Fitting a minibinder to a CheW-like domain

The surface covered by this binder is mostly loops, with a few strand residues and a little helix among them. It belongs to a CheW-like domain-containing protein from Pseudomonadota, and it mixes nonpolar side chains with polar groups and arginines. The binder is a 92-residue miniprotein.

The target sequence: MNEQRTNLTSRQRLHEYQAMLARRLQEARAKSATEGFLGVQIGEHHWLLSLTETGEVLDYQPPARVPLTQPWYLGLVNARGNLLGVIDFGLFCGEAPTGSGSGAKIVVLSKDPQRACAIVVPRVAGLRSLSDLQPAEATAEVGRPWLGRAWSDAQGTQWRELDVRQLLADPAFLQVGRSRT

The starting binder: MKLDLENATLDIVFPLNENGFVITLRFPDGTIIAGVLEEEGDYWRVTVNVNDREVEFLVPDPQVDDFVQNAADYYIEVFPNGKGLLKSKSEQ

Computed backbone of the complex, before any changes:
């Protein structure tokens, strides 16, 4: 094993170099994306989702409802052979049910298919860059550890980062089931 | 009415509570029927949502492994009240 490199032909070494270079280019692109966000509006609030943590944006499709689950757990969708739990995040936060009308999207919260859940958004507001945002005062809320940094943009819109890792670890978010009746 | 599970695959998706699991019945056309499988003594209660209607049936404990692994060999005879009876195709 340890002497495998000394036995490689020149062609094999060039193939390894090309594979390593391709990986480094991919890492550089991922690093560039870490400064960007996907902006979404849910209810009366504007949220920023990290592009490095957030998966795909999909067209809305009605979830298959799961009995005995919380009202904010909309159900399961099949996306490219993977099941996604679809969440009404606005309803989870105590707002009115999020509409699923024309133009609604499903935003996958994690790129890890083993932790597949998504939120429904009535509108994606597009990409946002840190260079277009100014820090704003963050209001802490008890029981909401997933509230991240606060920002404002040139139009005066107030944005809040959604800390997806904290959300996926929040016991209130993890308790999807409800009692009978 | 008849809920035919031909060509379906049953998946256990995640635990819902101490006695129950979220399940799906996945069909080749991409259709998903989501439900819950709950242990109740000598039986397992299955509740599925089909076209915004809950259908409920029991699976005897000795039969649950076969049902989970071979759901396609079964169908459910569904009554007007939403209760159902699990029926095997392979023994007839």
């Amino acid at each position: 094993m340890n002497e495998q490199r000394t036995n490689l032909t020149s062609r094999q070494r060039l193939h390894e170099y090309q594979a390593m270079l391709a990986r480094r280019l991919q890492e550089a692109r991922a690093k560039s994306a870490t400064e960007g966000f996907l902006g979404v509006q849910i209810g009366e609030h504007h949220w920023l989702l990290s592009l490095t943590e957030t998966g795909e944006v999909l067209d809305y499709q009605p979830p298959a409802r799961v009995p005995l689950t919380q009202p904010w757990y909309l159900g399961l969708v099949n996306a490219r052979g993977n099941l996604l739990g679809v969440i009404d995040f606005g309803l989870f936060c105590g707002e009115a049910p999020t509409g699923s009308g024309s133009g609604a999207k499903i935003v996958v919260l994690s790129k890890d298919p083993q932790r597949a859940c998504a939120i429904v958004v009535p509108r994606v507001a597009g990409l946002r860059s840190l260079s277009d945002l100014q820090p704003a005062e963050a209001t802490a809320e008890v029981g909401r550890p997933w509230l991240g940094r606060a920002w404002s943009d040139a139009q005066g819109t107030q944005w809040r980062e959604l800390d997806v890792r904290q959300l996926l670890a929040d016991p209130a978010f993890l308790q999807v089931g409800r009692s009978r009746t | 009415m008849k809920l035919d599970l031909e060509n379906a695959t049953l998946d256990i998706v995640f635990p819902l509570n101490e006695n129950g699991f979220v399940i799906t019945l996945r069909f080749p056309d991409g259709t998903i029927i989501a439900g819950v499988l709950e242990e109740e003594g000598d039986y397992w209660r299955v509740t599925v949502n089909v076209n915004d209607r809950e259908v409920e049936f029991l699976v005897p404990d000795p039969q649950v492994d076969d049902f989970v692994q071979n759901a396609a060999d079964y169908y459910i005879e569904v009554f007007p009240n939403g209760k159902g009876l699990l029926k095997s195709k392979s023994e007839q």

Every verdict on binding here comes from a prediction, with structures and outcomes alike computed rather than measured. Each variant is built from the current lead, initially the starting binder, and compared with it. Replacements are always in the binder, and they carry forward only when a variant takes the lead.

Does the variant with V22K and I32F outperform the starting binder? Prediction: No, it underperforms badly. At the start, binder V22 rests against target V66, and binder I32 against target A64 and N78. The variant has no reliable placement on the target. A lysine charge beside a valine could be costly, as could a bulkier ring, but the two effects cannot be separated.

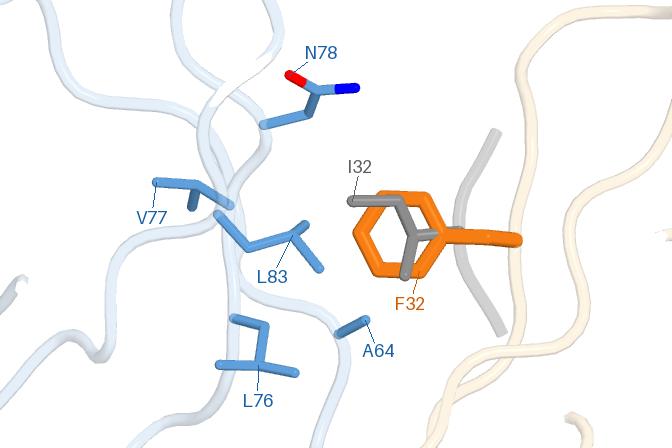
I32F near target A64, L76, N78 and L83, with the old side chain in gray, the new one in orange and target residues in blue. Each close-up shows one of several predicted models, with close polar atoms joined by dashes; a bond that most other predictions lack is treated as absent in the text.

Does the E40V variant bind more tightly than the current lead? Prediction: No, about as tightly. Binder E40 only grazes target R180, and valine makes no lasting contact, while binder R45 now leans against that arginine. In this design, the glutamate seems to contribute little.

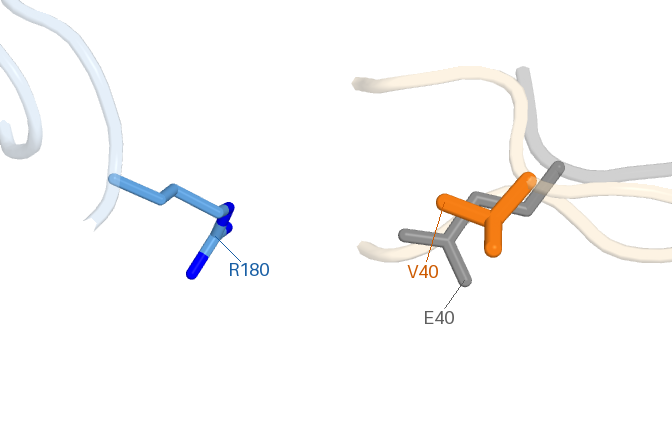
E40V, shown with target R180.

What would you expect from E38D? Prediction: Expect roughly unchanged binding. Binder E38 forms a salt bridge with target R180, and the shorter aspartate keeps it. Binder R45 gains contact with the same arginine, and binder I32 loses target N78. The negative charge appears to matter more than its exact reach.

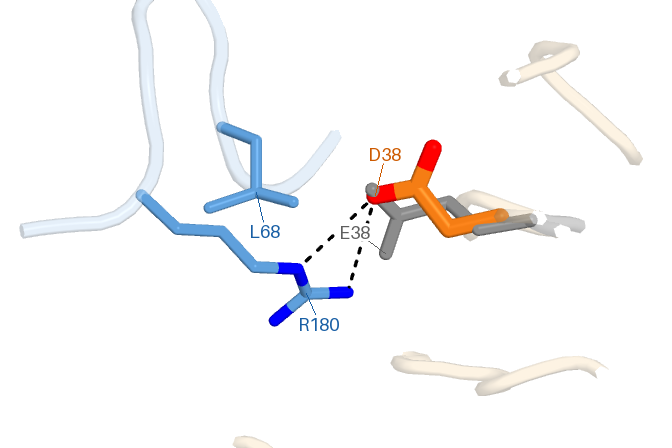
E38D, shown with target L68 and R180.

Quick question: does A34P make the binder bind better? Prediction: Yes, modelled binding goes up, and this variant becomes the current lead. In the binder's fourth strand, A34 touches target A64 and V66, and proline adds R65 between them. The binder also shifts, bringing its D11 against target L83 and its F14 against target R115 and C117, while its I32, V36 and N49 give up some contacts. Proline often disrupts strands, but here its ring may suit the target loop or encourage a better overall seating.

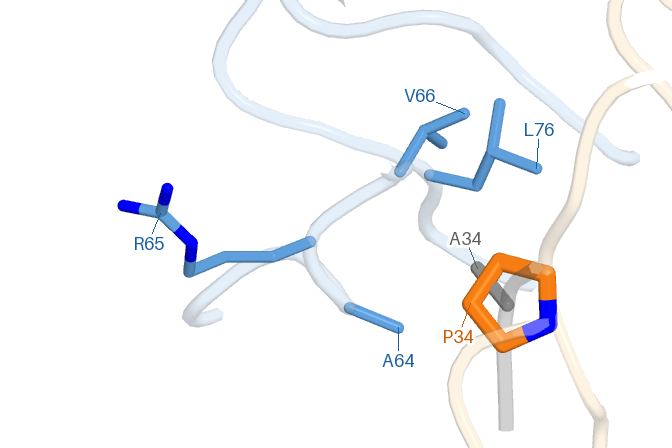
A34P beside target A64, R65, V66 and L76.

What is V13Q likely to do to binding? Prediction: Likely diminish it. V13, in the binder's second strand, sits against target L76 and L83, whereas glutamine merely brushes L83. The binder moves, and the contacts that its D11 and F14 gained with A34P disappear. A longer, polar side chain is probably a poor neighbour for these leucines.

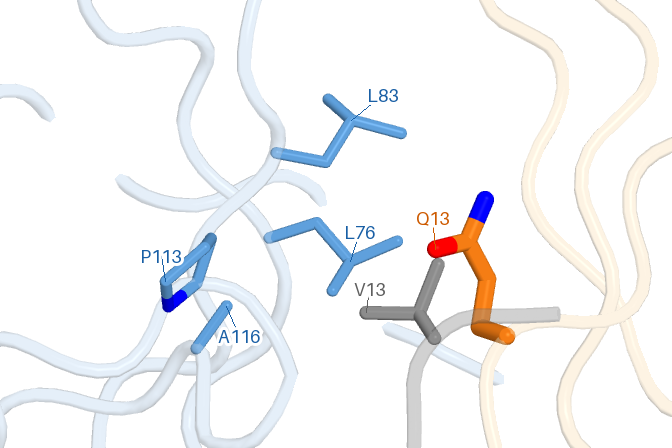
V13Q among target L76, L83, P113 and A116.

Could F14Y and P34D together cost the binder some of its grip? Prediction: Yes, the computed grip loosens sharply. In the current lead, binder F14 nestles among target Y73, R115, A116, C117, L174 and V176, and binder P34 lies along target A64 to V66. The variant yields no trustworthy complex, so there are no new contacts to read, and this pair alone cannot show which replacement is responsible.

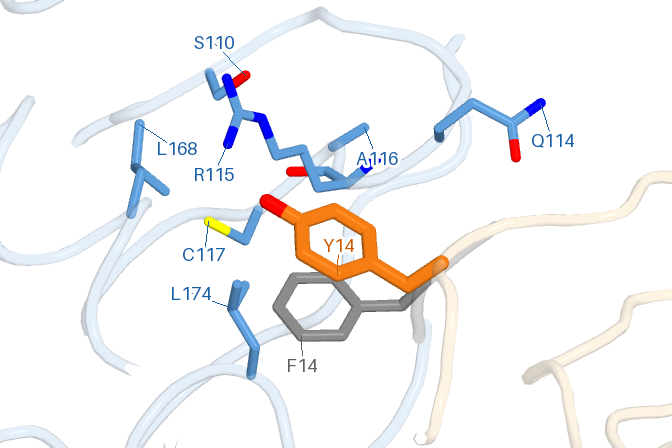
F14Y, with the variant laid onto the earlier design's pose, near target R115, A116, C117 and L174.

Does the E38Y variant outperform the current lead? Prediction: No, it underperforms by a wide margin. Tyrosine removes the charge that pairs with target R180, and no convincing bound arrangement emerges. Since aspartate is tolerated here, losing the salt bridge is a plausible cause, though the ring's bulk may also count.

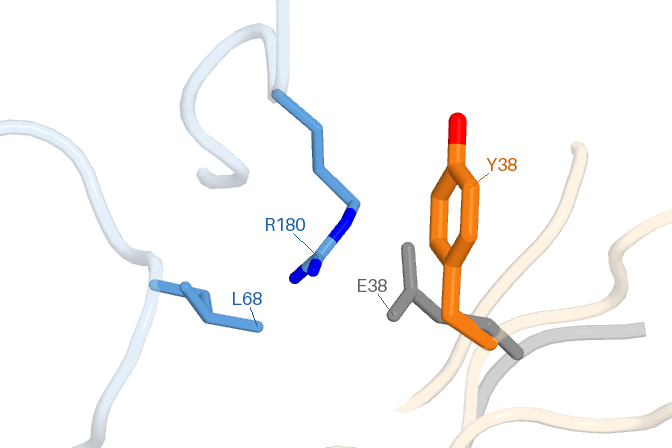
E38Y, shown with target L68 and R180.

Does F14Y on its own bind the target more tightly than the current lead does? Prediction: No, far less tightly. Of the cluster of target residues surrounding phenylalanine, tyrosine keeps only V176, and binder V22 also loses target Y73 and L76. The site may have no room for a hydroxyl on the tip of the ring. Because F14Y is enough for a large drop, the earlier pair says little about P34D.

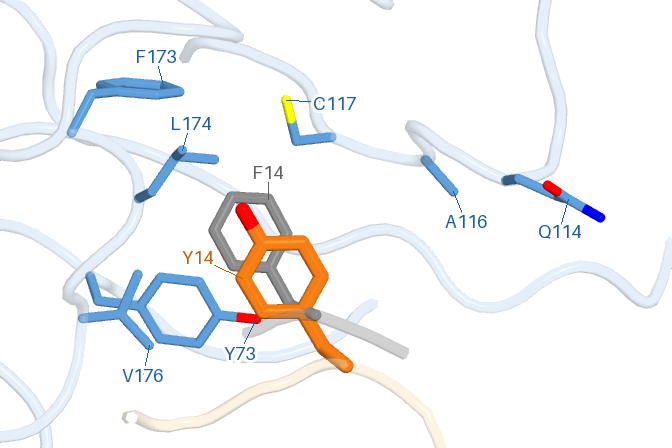
F14Y among target Y73, A116, C117, L174 and V176.

What would you expect if E54Y were applied? Prediction: Expect weaker binding, most likely. Both side chains reach from the binder's sixth strand to target P67, while elsewhere binder I32 loses target L83. The local contacts do not explain the decline.

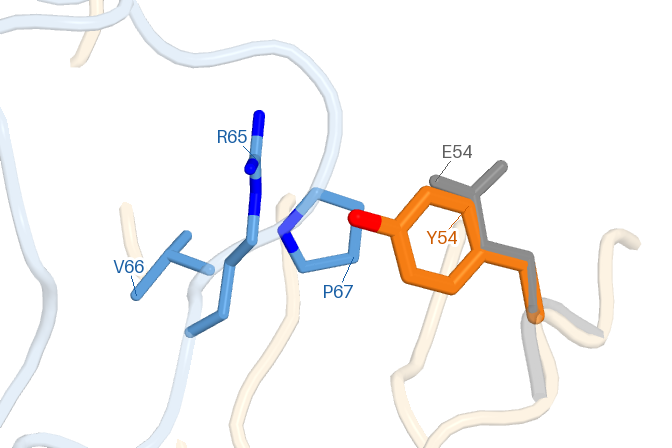
E54Y, with the old binder laid onto the new pose, near target R65, V66 and P67.

Does V13A make the binder bind any better? Prediction: No, binding stays about the same. Alanine trades valine's packing against target L76 and L83 for glancing contact with L83 and P113. Next door, binder F14 gains target L76 and loses Y73 and R115. Valine's packing thus looks dispensable, which suggests that glutamine's problem is its length or polarity.

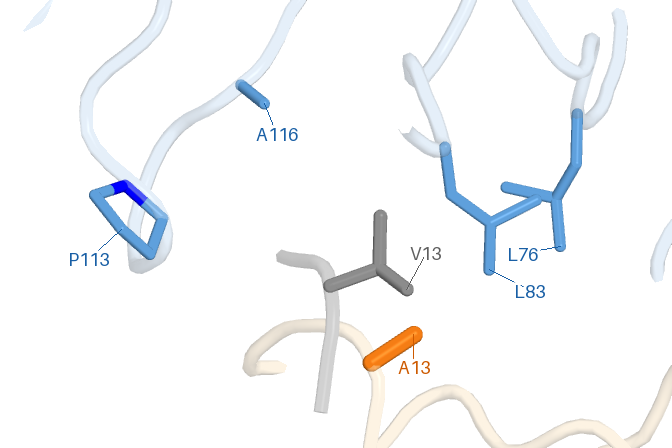
V13A among target L76, L83, P113 and A116.

What is P15I likely to do to binding? Prediction: Likely diminish it greatly. Binder P15 touches target R115, but isoleucine finds no stable partner. The binder shifts, parting its D11 from target L83 and its F14 from target R115 and C117. Proline restricts the backbone, and it may hold this stretch of the second strand in a shape that presents its neighbours well.

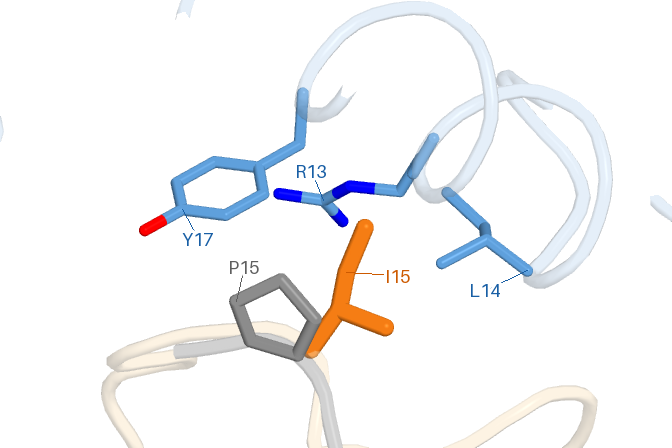
P15I, with the old binder laid onto the new pose, shown with target R13, L14 and Y17.

Could P15Y with P34K cost the binder some of its hold on the target? Prediction: Yes, the modelled hold is much looser. One proline meets target R115 and the other target A64 to V66, and with both replaced the binder cannot be placed with confidence. Lost backbone rigidity is one possible reason, and a lysine near target R65 another, but neither replacement is isolated.

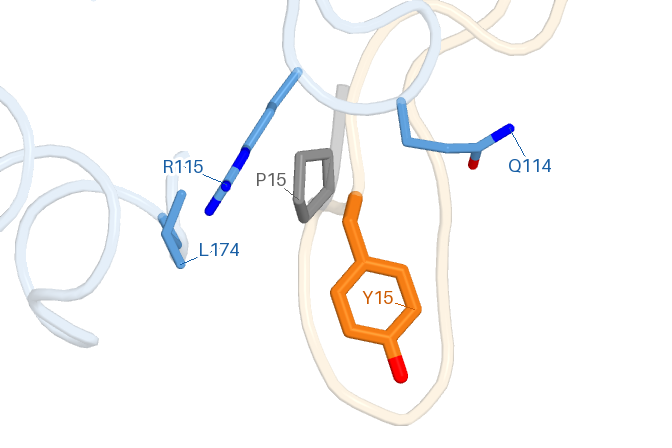
P15Y, with the variant laid onto the earlier design's pose, near target Q114, R115 and L174.

Does the V36T variant outperform the current lead? Prediction: No, it falls far behind. Valine and threonine both make only light contact from the binder's fourth strand to target V66, P67 and L68, and binder F14 loses target R115. A hydroxyl may be unwelcome beside this nonpolar stretch, but the contacts hardly account for so large a drop.

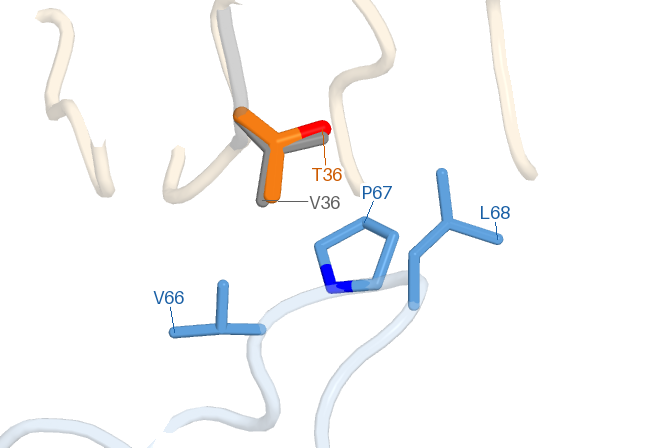
V36T, with the old binder laid onto the new pose, beside target V66, P67 and L68.

Does the L16F variant bind more tightly than the current lead? Prediction: Yes, more tightly, so L16F joins A34P in the current lead. Binder L16 lies against target V176 and G177 and forms backbone hydrogen bonds with them. Phenylalanine preserves those bonds and the packing with G177, while exchanging packing with V176 for target L68 and T69. Binder P15 gains target L174, and binder V22 loses target Y73. Spanning two target loops may help, as may the adjustments nearby.

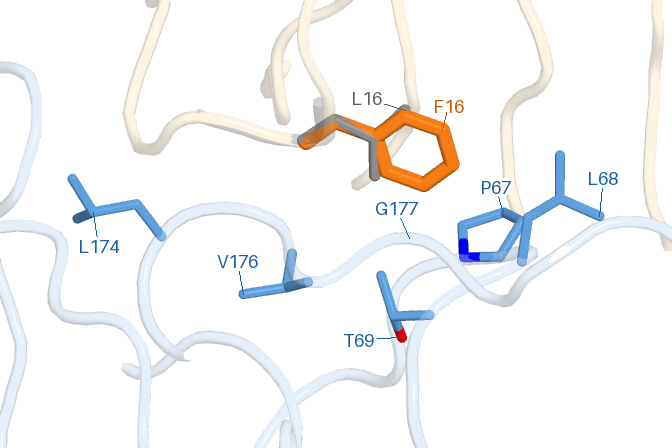
L16F among target L68, T69, V176 and G177.

What would you expect from R26K? Prediction: Expect much weaker binding. R26, in the binder's third strand, skims target L83, and lysine skims target G81 instead. Binder V13 loses target L76, and binder F14 loses target R115. The charge is unchanged, so arginine's reach or its flat, hydrogen-bonding tip may matter, although such faint contacts leave the reason uncertain.

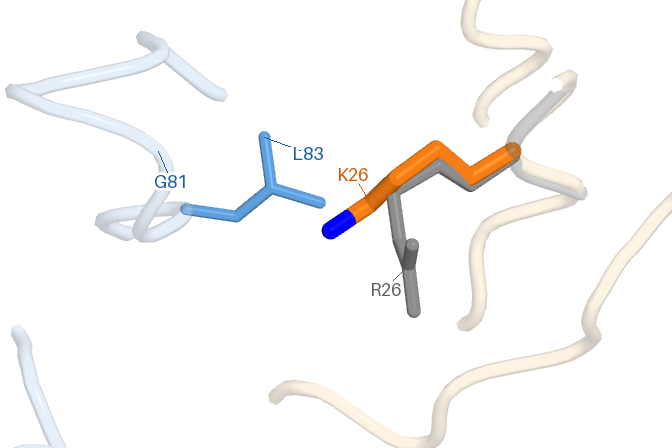
R26K, with the old binder laid onto the new pose, near target G81 and L83.

Quick question: do F14Q and T24A together improve binding? Prediction: Yes, computed binding goes up, and both replacements enter the current lead. Glutamine gives up most of phenylalanine's packing but stays against target Y73 and hydrogen-bonds to it. Binder T24 presses on target L83, whereas alanine only brushes L76 and L83. Binder R26 now settles against L83 and hydrogen-bonds to the backbone of target G81, perhaps because alanine leaves it room. The gain belongs to the pair, since neither replacement appears alone.

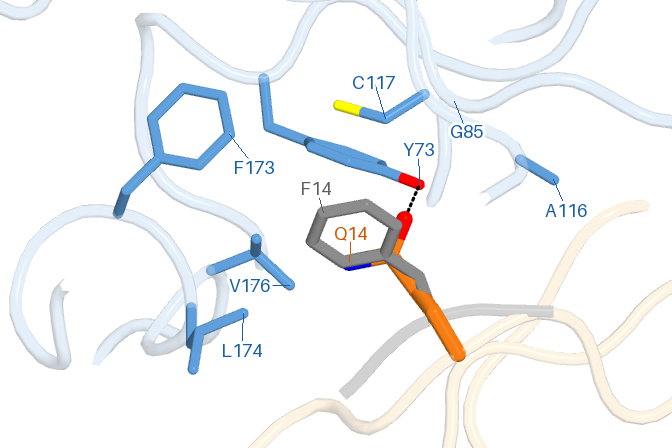
F14Q among target Y73, G85, A116, C117, L174 and V176.

What is V22L likely to do to binding? Prediction: Likely weaken it. From the binder's third strand, V22 meets target V66 and L76. Leucine keeps both and adds target Y73, but binder Q14 loses its packing with that tyrosine and binder V13 loses target L83. The larger side chain seems to win its contact by crowding its neighbours.

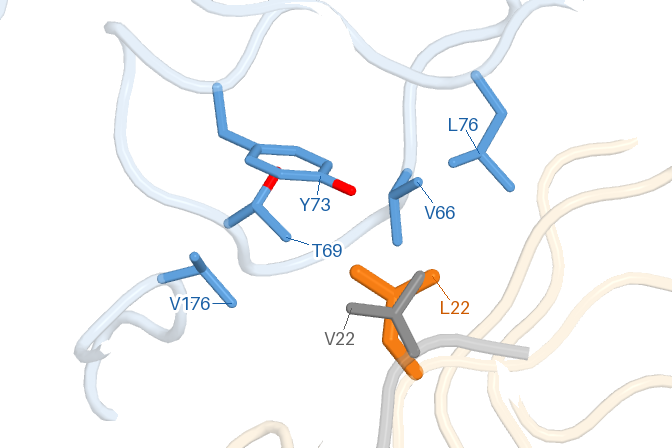
V22L among target V66, T69, Y73 and L76.

Could F16T cost the binder some of its grip? Prediction: No, the expected grip stays much as before, and the current lead keeps F16. Threonine lets go of target L68 and T69 but lies against V176 and G177 with the backbone hydrogen bonds intact. Binder T47 gains a hydrogen bond to target R180, which may compensate. An aromatic ring therefore does not seem essential here.

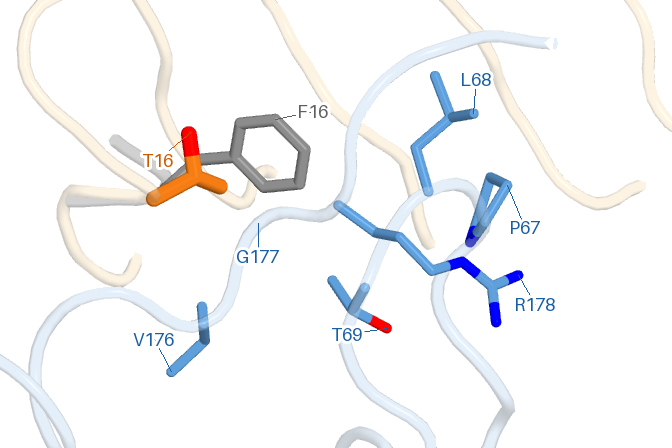
F16T among target L68, T69, V176 and G177.

The best design overall carries F14Q, L16F, T24A and A34P. It is predicted to bind far better than the start, and its interface is modelled with confidence.

Its sequence: MKLDLENATLDIVQPFNENGFVIALRFPDGTIIPGVLEEEGDYWRVTVNVNDREVEFLVPDPQVDDFVQNAADYYIEVFPNGKGLLKSKSEQ

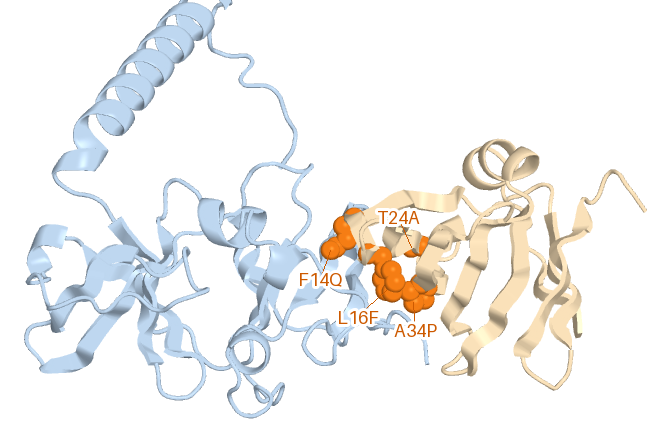
The final complex, with the target in pale blue, the binder in pale orange and side chains that differ from the start as orange spheres.

So what does this target want? Along the binder's second strand, the predictions favor valine or alanine at 13, proline at 15, and phenylalanine or threonine at 16, where the backbone bonds to target V176 and G177. They favor glutamine at 14, facing target Y73, in combination with alanine at 24. Over the target's A64 to L68 loop they prefer compact nonpolar residues, namely binder V22, P34 and V36. They also favor arginine at 26 near target G81 and L83, an acidic side chain at 38 for target R180, and glutamate over tyrosine at 54.

The replacements to avoid, on the same predictions, are tyrosine at binder positions 14 and 38, glutamine at 13, isoleucine at 15, leucine at 22, lysine at 26 and threonine at 36. Several of these look conservative on paper, but on this surface even one added hydroxyl can carry a large predicted cost.